Mutating a nanobody against a Rhizobium BON domain-containing protein

Target sequence: MVYKERTFFGTDPGDAAANQPADLEARVADTLAAMRDAEVSDVSVVARGSTIVLAGFIGSPDEADRAVDAAKSVEGVDAVINQMTIPPLRG

Starting nanobody: QVQLQESGGGLVQAGGSLRLSCAASGSIVSDNTMGWYRQAPGKQRELVAAIFIGGSTFYANSVKGRFTISRDNAANTVYLQMNSLKPEDTAVYYCNVVVDLDEYTVRHYWGQGTQVTVSS

Predicted starting complex, target first:
Amino acid sequence: MVYKERTFFGTDPGDAAANQPADLEARVADTLAAMRDAEVSDVSVVARGSTIVLAGFIGSPDEADRAVDAAKSVEGVDAVINQMTIPPLRG
Amino acid sequence: QVQLQESGGGLVQAGGSLRLSCAASGSIVSDNTMGWYRQAPGKQRELVAAIFIGGSTFYANSVKGRFTISRDNAANTVYLQMNSLKPEDTAVYYCNVVVDLDEYTVRHYWGQGTQVTVSS
């Protein structure tokens, strides 16, 4: 049942066709954001079909590994490509 | 092949506890990332918890502090201890393994699911 004027309140079965790459991208991003042992606010997530490309900045190799593992754990992800950069530490 | 068999689901009162088990074939549990997903009626299946090869864990925000994932490599079994259960936790729970095919690619394998129902 389409709501009049296509106003989105409650469930919209048409929009539930969330098999689009943007949906996978969002689900991976949400999964990364829920990690407690990695800071991922500067990591970008791009979905190309079922392949996830992680780019941007992350604080350490261990955190990068955990982010890759977390992305691989998301349903619908068939591959993860790590293009993240670890910026030099001031220290 | 990869075989995953969940058990431990059932009906429980809010505030109660359940422990889910996932028995796997071979040495799958020690060698791969293992996870638990859940799918509530009318919703997409969501990742609840994972335990990675190195032993680090992931939890969805909705279950942090209440659920604990663990594994017993000798028994080739992964567990999900679910405490302080809420009606919102009602779902079919699926065991999952993520197998690396090469440097970049993975394959997911799934169990058949076990129903958890939390009554108020």

The site on this BON domain-containing protein, from an unclassified Rhizobium, centred on two helical patches, Thr31 to Ala34 and Arg66 to Ser73, the loops following them, and a strand carrying Ala79 and Val80. The nanobody's CDR2 lay against the helices, CDR3 ran past target Lys72 and along the strand, and framework residues gathered around target Glu75. Numbering is sequential along each chain and follows no antibody scheme.

All structures and binding outcomes were computed, and none was measured. Each variant was made from and compared with the template, meaning the best design up to that point. Mutations always refer to the nanobody.

Variant 1. Phe52 to Asn and Phe58 to Met, both in CDR2, greatly reduced predicted binding. Phe52 had packed on target Asp69 and Ala70, and Phe58 on target Thr31, Ala34 and Met35. The variant could not be placed on the target with confidence. Losing both rings probably removed too much nonpolar cover from the helices, although neither mutation was tested alone.

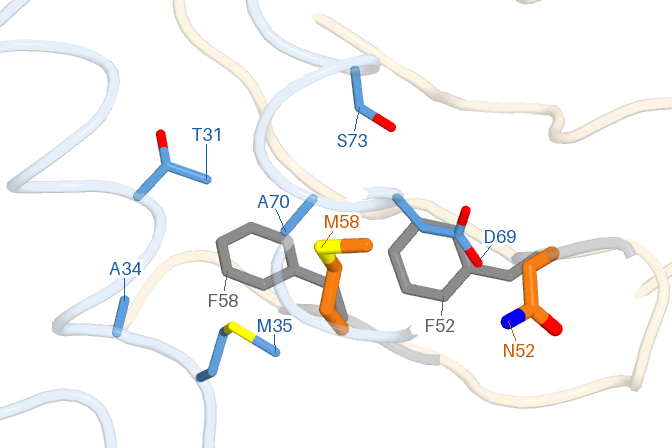
Phe52 to Asn and Phe58 to Met, overlaid on the template's pose near target Thr31, Ala34, Met35, Asp69 and Ala70, with old side chains gray, new ones orange and target residues blue. The close-ups each come from a single predicted structure, whose polar contacts are dashed; the discussion ignores those that don't recur across predictions.

Variant 2. Glu103 to Arg with Tyr104 to Phe, in CDR3, brought no predicted gain or loss, and the template stayed. Residue 103 only grazed target Lys72 with either charge. Residue 104 kept its backbone hydrogen bond to the backbone of target Val80, which needs no particular side chain.

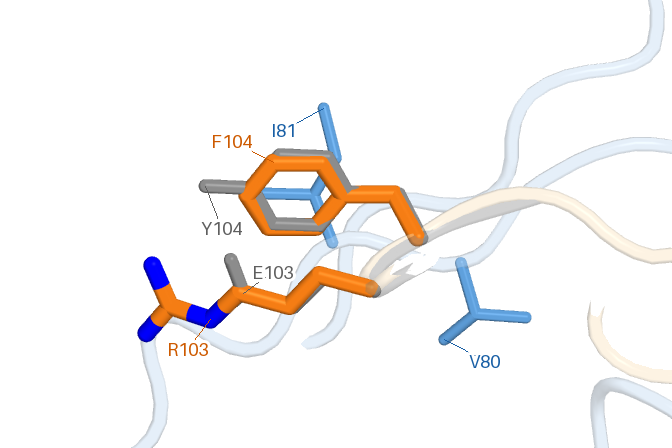
Glu103 to Arg and Tyr104 to Phe, with target Val80 and Ile81.

Variant 3. Asp100 to Thr and Thr105 to Ala, in CDR3, left the modelled hold on the target much looser. Asp100 had formed a salt bridge with target Lys72, and Thr105 had rested on target Ala79. No reliable pose emerged. Neutral threonine cannot form a salt bridge, which made position 100 the likelier cause, but the pair did not separate the effects.

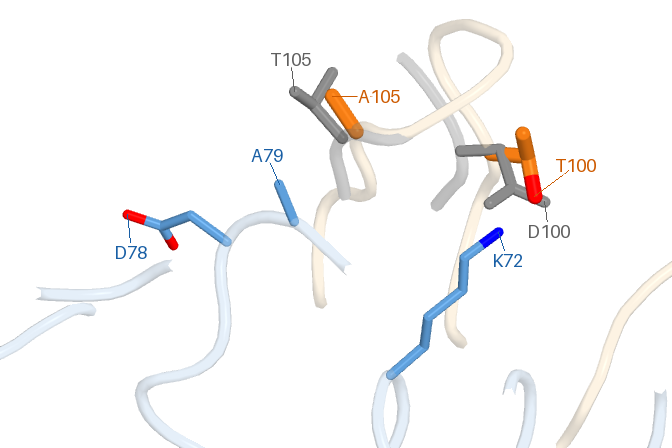
Asp100 to Thr and Thr105 to Ala, with target Lys72, Asp78 and Ala79.

Variant 4. Phe52 to Gln with Phe58 to Arg came out behind the template in the prediction. Gln52 only brushed target Arg66, Asp69 and Ala70. Arg58 packed on target Thr31 and Ala70 and hydrogen-bonded to target Ser73, but no longer covered Ala34 or Met35. Binder Ser56 gained a hydrogen bond to target Asp37, while binder Lys64 lost its bond to the backbone of target Ala34. The new polar contacts apparently did not repay the lost aromatic packing.

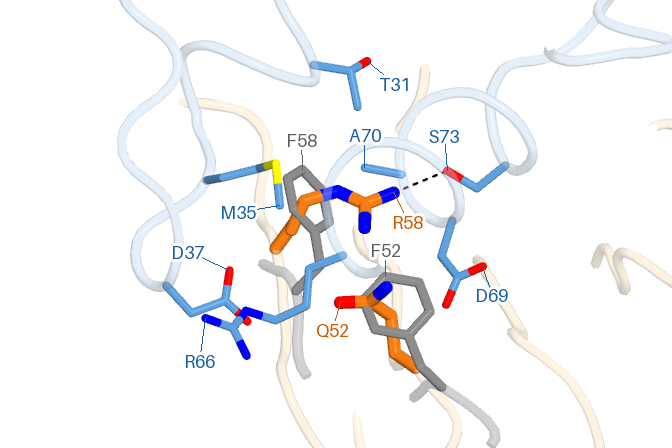
Phe52 to Gln and Phe58 to Arg, with target Thr31, Met35, Asp37, Arg66, Asp69, Ala70 and Ser73.

Variant 5. Thr105 to Gly with Val106 to Ser was a large loss for predicted binding. Besides the contact of Thr105 with target Ala79, the template had Val106 packed on target Lys72 and Asp78 and hydrogen-bonded to Asp78, backbone to backbone. The variant had no dependable bound structure. Both of the original residues are beta-branched and suit an extended chain, so smaller, more flexible ones may have weakened strand pairing as well as packing.

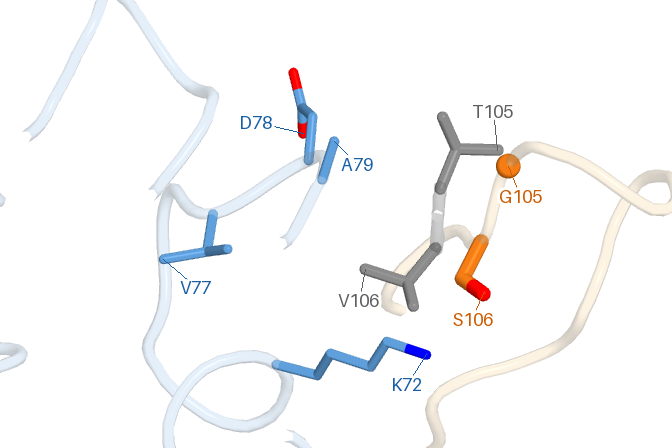
Thr105 to Gly and Val106 to Ser, overlaid on the template's pose near target Lys72, Val77, Asp78 and Ala79.

Variant 6. Val106 to Thr alone sharply reduced predicted binding and left the pose uncertain. Threonine has nearly the shape of valine, with a hydroxyl in place of one methyl. This suggested that shape was insufficient, and that the spot against target Lys72 and Asp78 needed a nonpolar side chain.

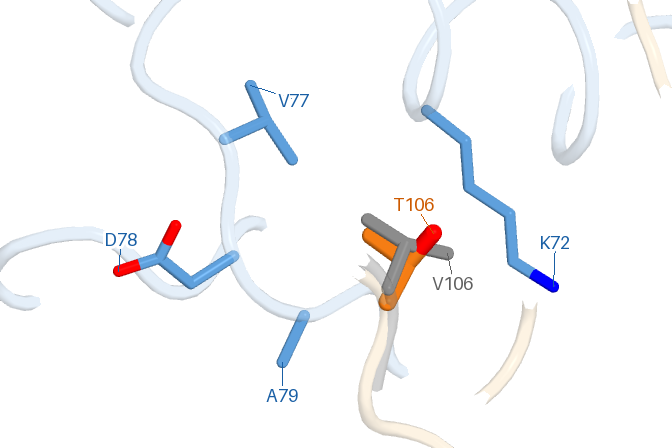
Val106 to Thr, with target Lys72, Val77, Asp78 and Ala79.

Variant 7. Phe52 to Asn with Thr57 to Phe was predicted to bind far worse and was dropped. Thr57 had made only glancing contact with target Arg36, whereas Phe52 had covered target Asp69 and Ala70. No convincing complex was found, so a ring added elsewhere in CDR2 did not appear to replace the one at 52.

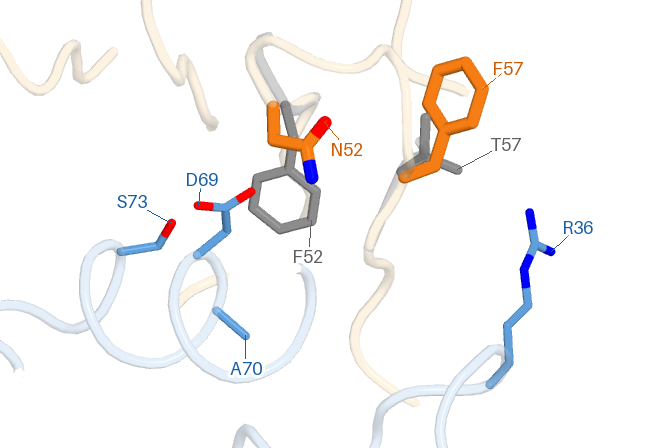
Phe52 to Asn and Thr57 to Phe, overlaid on the template's pose near target Arg36, Asp69, Ala70 and Ser73.

Variant 8. Tyr104 to Phe alone left the computed hold about as it was, and was not carried forward. The backbone hydrogen bond to target Val80 persisted, and the tyrosine hydroxyl seemed dispensable.

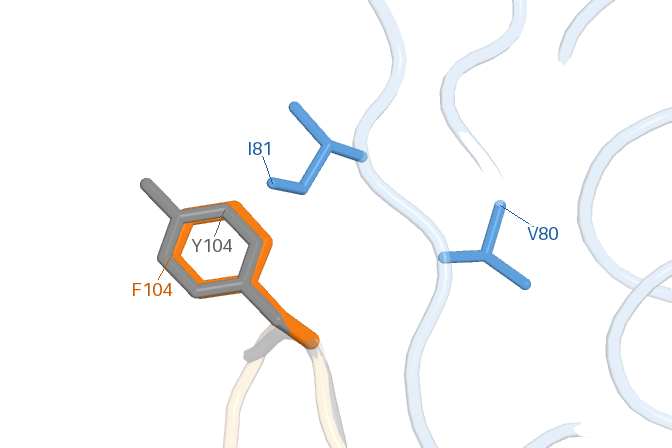
Tyr104 to Phe, with target Val80 and Ile81.

Variant 9. Val106 to Gly was predicted to fall far behind the template, and gave no trustworthy pose. Glycine could in principle still bond to the backbone of target Asp78, but it has no side chain to pack there or on target Lys72. Together with the threonine result, this pointed to the value of valine's hydrocarbon surface.

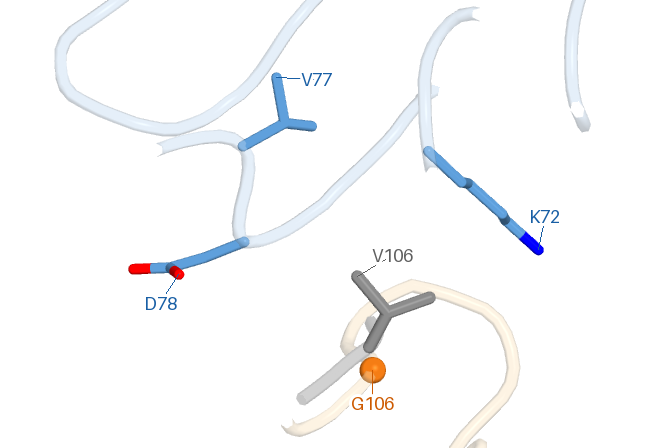
Val106 to Gly, overlaid on the template's pose near target Lys72, Val77 and Asp78.

Variant 10. Asp100 to Phe was a heavy loss for modelled binding. It removed the charge that had paired with target Lys72, and the variant could not be positioned reliably. The ring's bulk may have contributed, but the similar result in variant 3, with small threonine, suggested that the missing acid mattered.

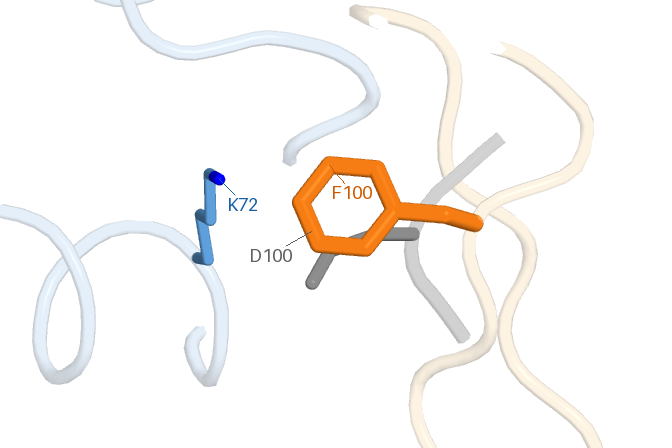
Asp100 to Phe, overlaid on the template's pose near target Lys72.

Variant 11. Tyr104 to Phe with Thr105 to Gln did essentially nothing to predicted binding, so the template was unchanged. Phe104 kept the backbone bond to target Val80 and packed on target Ile81. Gln105 traded threonine's packing on target Ala79 for light contact with it and Asp78. These side chains seemed to matter less than the backbone pairing.

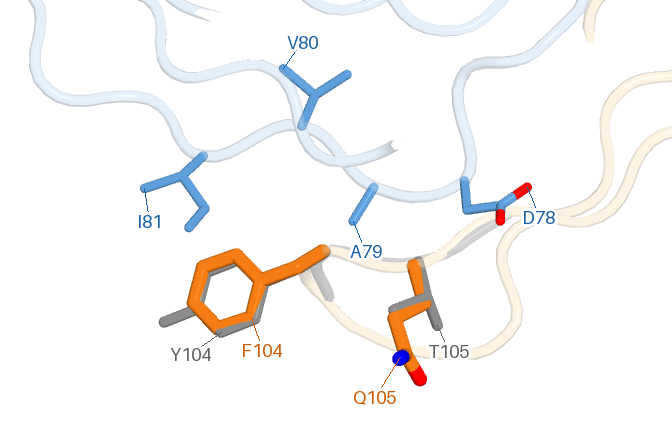
Tyr104 to Phe and Thr105 to Gln, with target Asp78, Ala79, Val80 and Ile81.

Variant 12. Phe58 to Trp was predicted to bind better and became the new template. Tryptophan retained the packing on target Thr31, Ala34 and Met35 and added a hydrogen bond to the backbone of Thr31. Its indole offers a broad nonpolar face and an NH donor, so the likely advantage was a polar contact gained without giving up the aromatic cover.

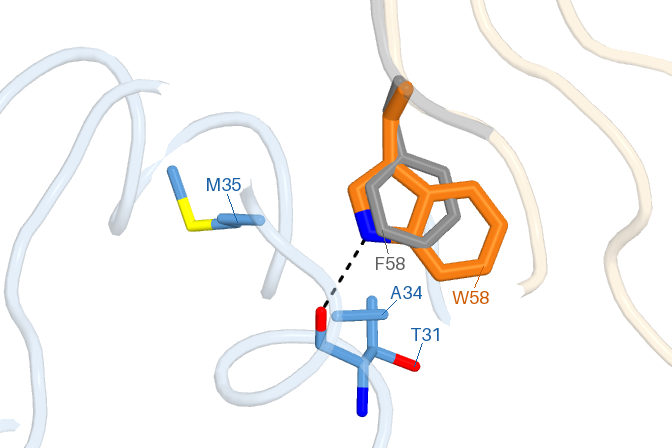
Phe58 to Trp, with target Thr31, Ala34 and Met35.

Variant 13. Asp100 to Glu and Tyr104 to Val, made on the Trp58 template, tightened the predicted hold, and both were carried forward. Glu100 preserved the salt bridge with target Lys72, despite coming close to the like charge of target Asp69. Val104 kept the backbone bond to target Val80 but gave up the packing on Ile81 that tyrosine had in this template. The backbone of binder Glu103 gained a hydrogen bond to target Lys72. Glutamate's longer reach or valine's preference for strands may have seated CDR3 better, but neither was tested alone.

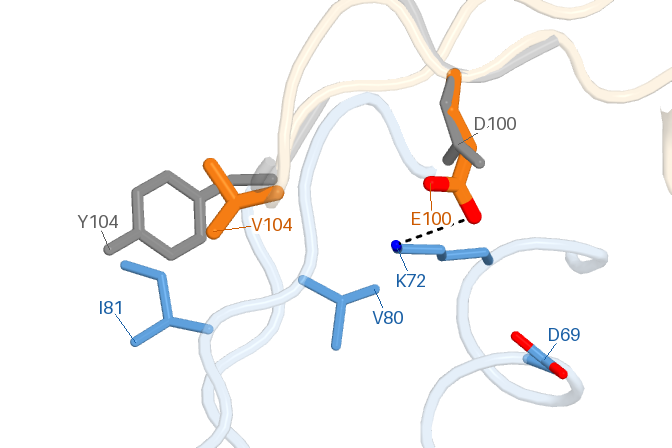
Asp100 to Glu and Tyr104 to Val, with target Asp69, Lys72, Val80 and Ile81.

Variant 14. Phe52 to Asp with Tyr59 to Trp, in CDR2, fell behind the updated template in the calculation. Asp52 still touched target Asp69, now setting acid against acid, and lost the packing on target Ala70. Residue 59 only skimmed target Ala34 before and after. Binder Trp58 picked up contacts with target Asp69, Ala70 and Ser73 but lost its bond to the Thr31 backbone, and binder Lys64 lost its bond to target Ala34. Repulsion and a rearranged CDR2 contact were plausible causes.

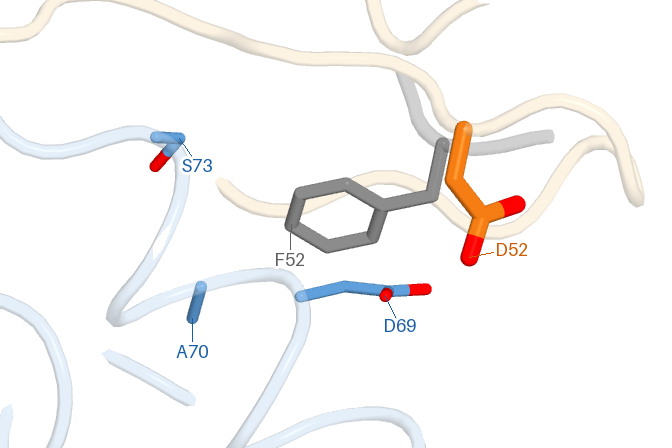
Phe52 to Asp, with target Asp69, Ala70 and Ser73.

Variant 15. Val98 to Leu, in CDR3, amounted to a large loss for predicted binding. Either side chain packed on target Lys72. Binder Val104 gained packing on target Val80, while framework Tyr37 lost its hydrogen bond to the backbone of target Glu75. The larger leucine may have nudged the interface out of alignment, though the contacts did not fully explain so large a drop.

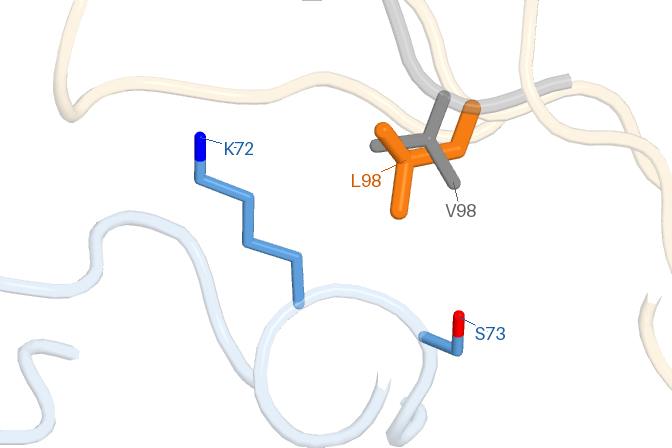
Val98 to Leu, with target Lys72 and Ser73.

Variant 16. Val98 to Thr with Val106 to Gly greatly reduced computed binding, and no pose was credible. Both valines had packed on target Lys72. Gly106 alone had done comparable damage on the starting design, so little could be inferred about Thr98.

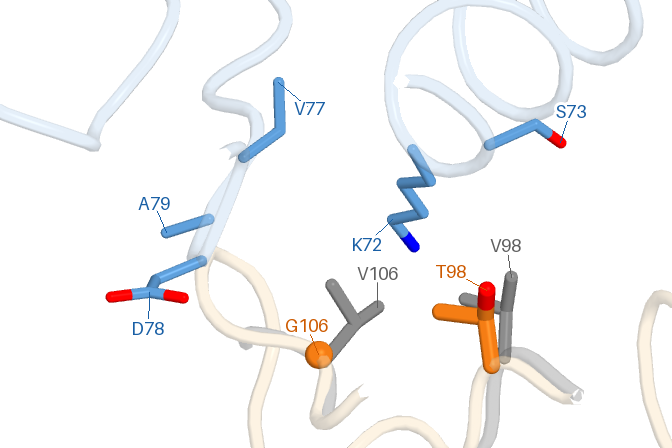
Val98 to Thr and Val106 to Gly, overlaid on the template's pose near target Lys72, Ser73, Val77, Asp78 and Ala79.

Variant 17. Ile28 to Thr, in CDR1, gave neither gain nor loss in the prediction and was not kept. Neither residue made lasting contact with the target, which probably explained why added polarity was tolerated here.

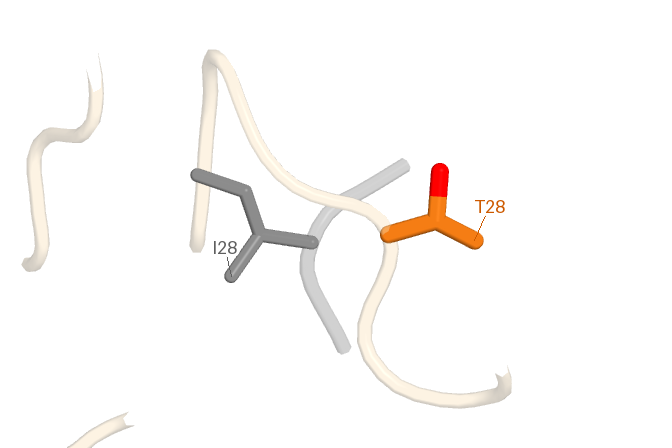
Ile28 to Thr, with no target residue near enough to be drawn.

Variant 18. Glu100 to Phe and Val104 to Leu left the predicted hold far looser, with no well-supported pose. Leucine could in principle have kept the backbone bond to target Val80, but phenylalanine could not keep the salt bridge to target Lys72. Given variant 10, Phe100 was the likelier cause.

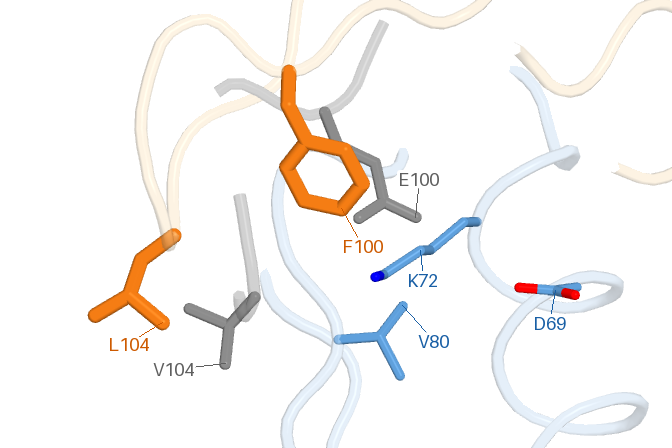
Glu100 to Phe and Val104 to Leu, overlaid on the template's pose near target Asp69, Lys72 and Val80.

Variant 19. Tyr59 to Trp with Thr105 to Leu came out level with the template in the prediction and was not adopted. Trp59 packed on target Arg36, where tyrosine had merely grazed Ala34. Binder Lys64 lost its bond to target Ala34 and its like-charge contact with Arg36. Residue 105 stayed in slight contact with target Asp78 and Ala79, and binder Val104 gained packing on Ala79. These exchanges seemed to cancel, and the tolerance of Trp59 here pointed to Asp52 as the trouble in variant 14.

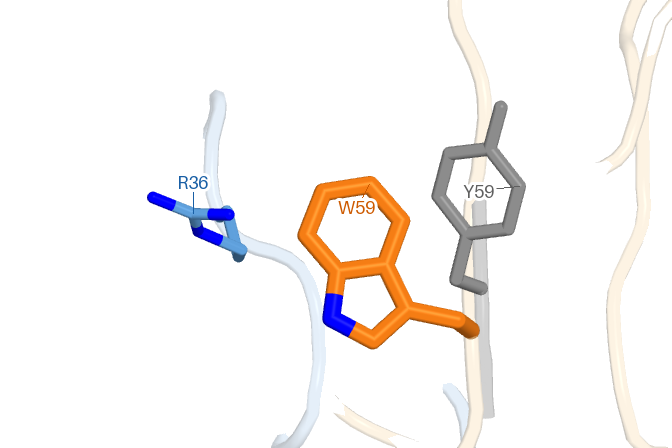
Tyr59 to Trp, with target Arg36.

The best design overall was variant 13, carrying Phe58 to Trp, Asp100 to Glu and Tyr104 to Val. It was predicted to bind far better than the starting nanobody, with a confidently modelled interface.

Final nanobody: QVQLQESGGGLVQAGGSLRLSCAASGSIVSDNTMGWYRQAPGKQRELVAAIFIGGSTWYANSVKGRFTISRDNAANTVYLQMNSLKPEDTAVYYCNVVVELDEVTVRHYWGQGTQVTVSS

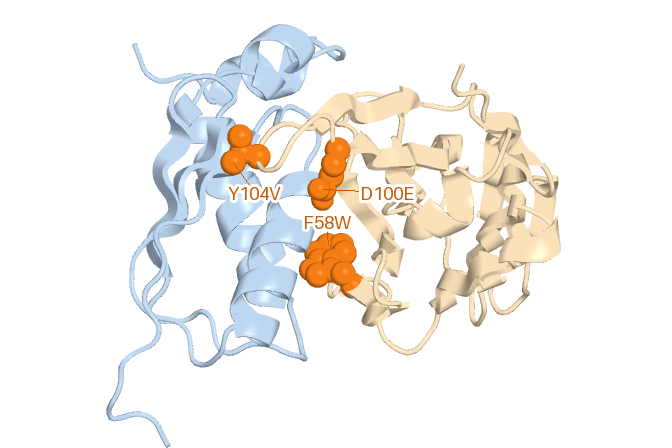
The whole final complex, with the target pale blue, the nanobody pale orange and the side chains that differ from the start as orange spheres.

For this target, the predictions favored a CDR3 fitted closely around target Lys72: an acid at binder position 100 for the salt bridge, and valines at 98 and 106 for packing. The backbones of binder residues 104 and 106 paired with target Val80 and Asp78. Side chains at 103 to 105 had more latitude, and the best combination joined Val104 with Glu100. On the helices, the predictions favored aromatic residues, with Phe52 over target Asp69 and Ala70, and Trp58 over target Thr31, Ala34 and Met35, where it also bonded to the backbone. Framework Tyr37, Arg45 and Trp110 held target Glu75 in both the starting and final models, but were never mutated.

The changes to avoid, by these predictions, were removing the acid at 100, putting glycine or a polar residue at 106, and enlarging Val98 to leucine. Every variant that replaced the ring at 52 with a polar or acidic side chain was also predicted to bind worse, although each carried a second mutation.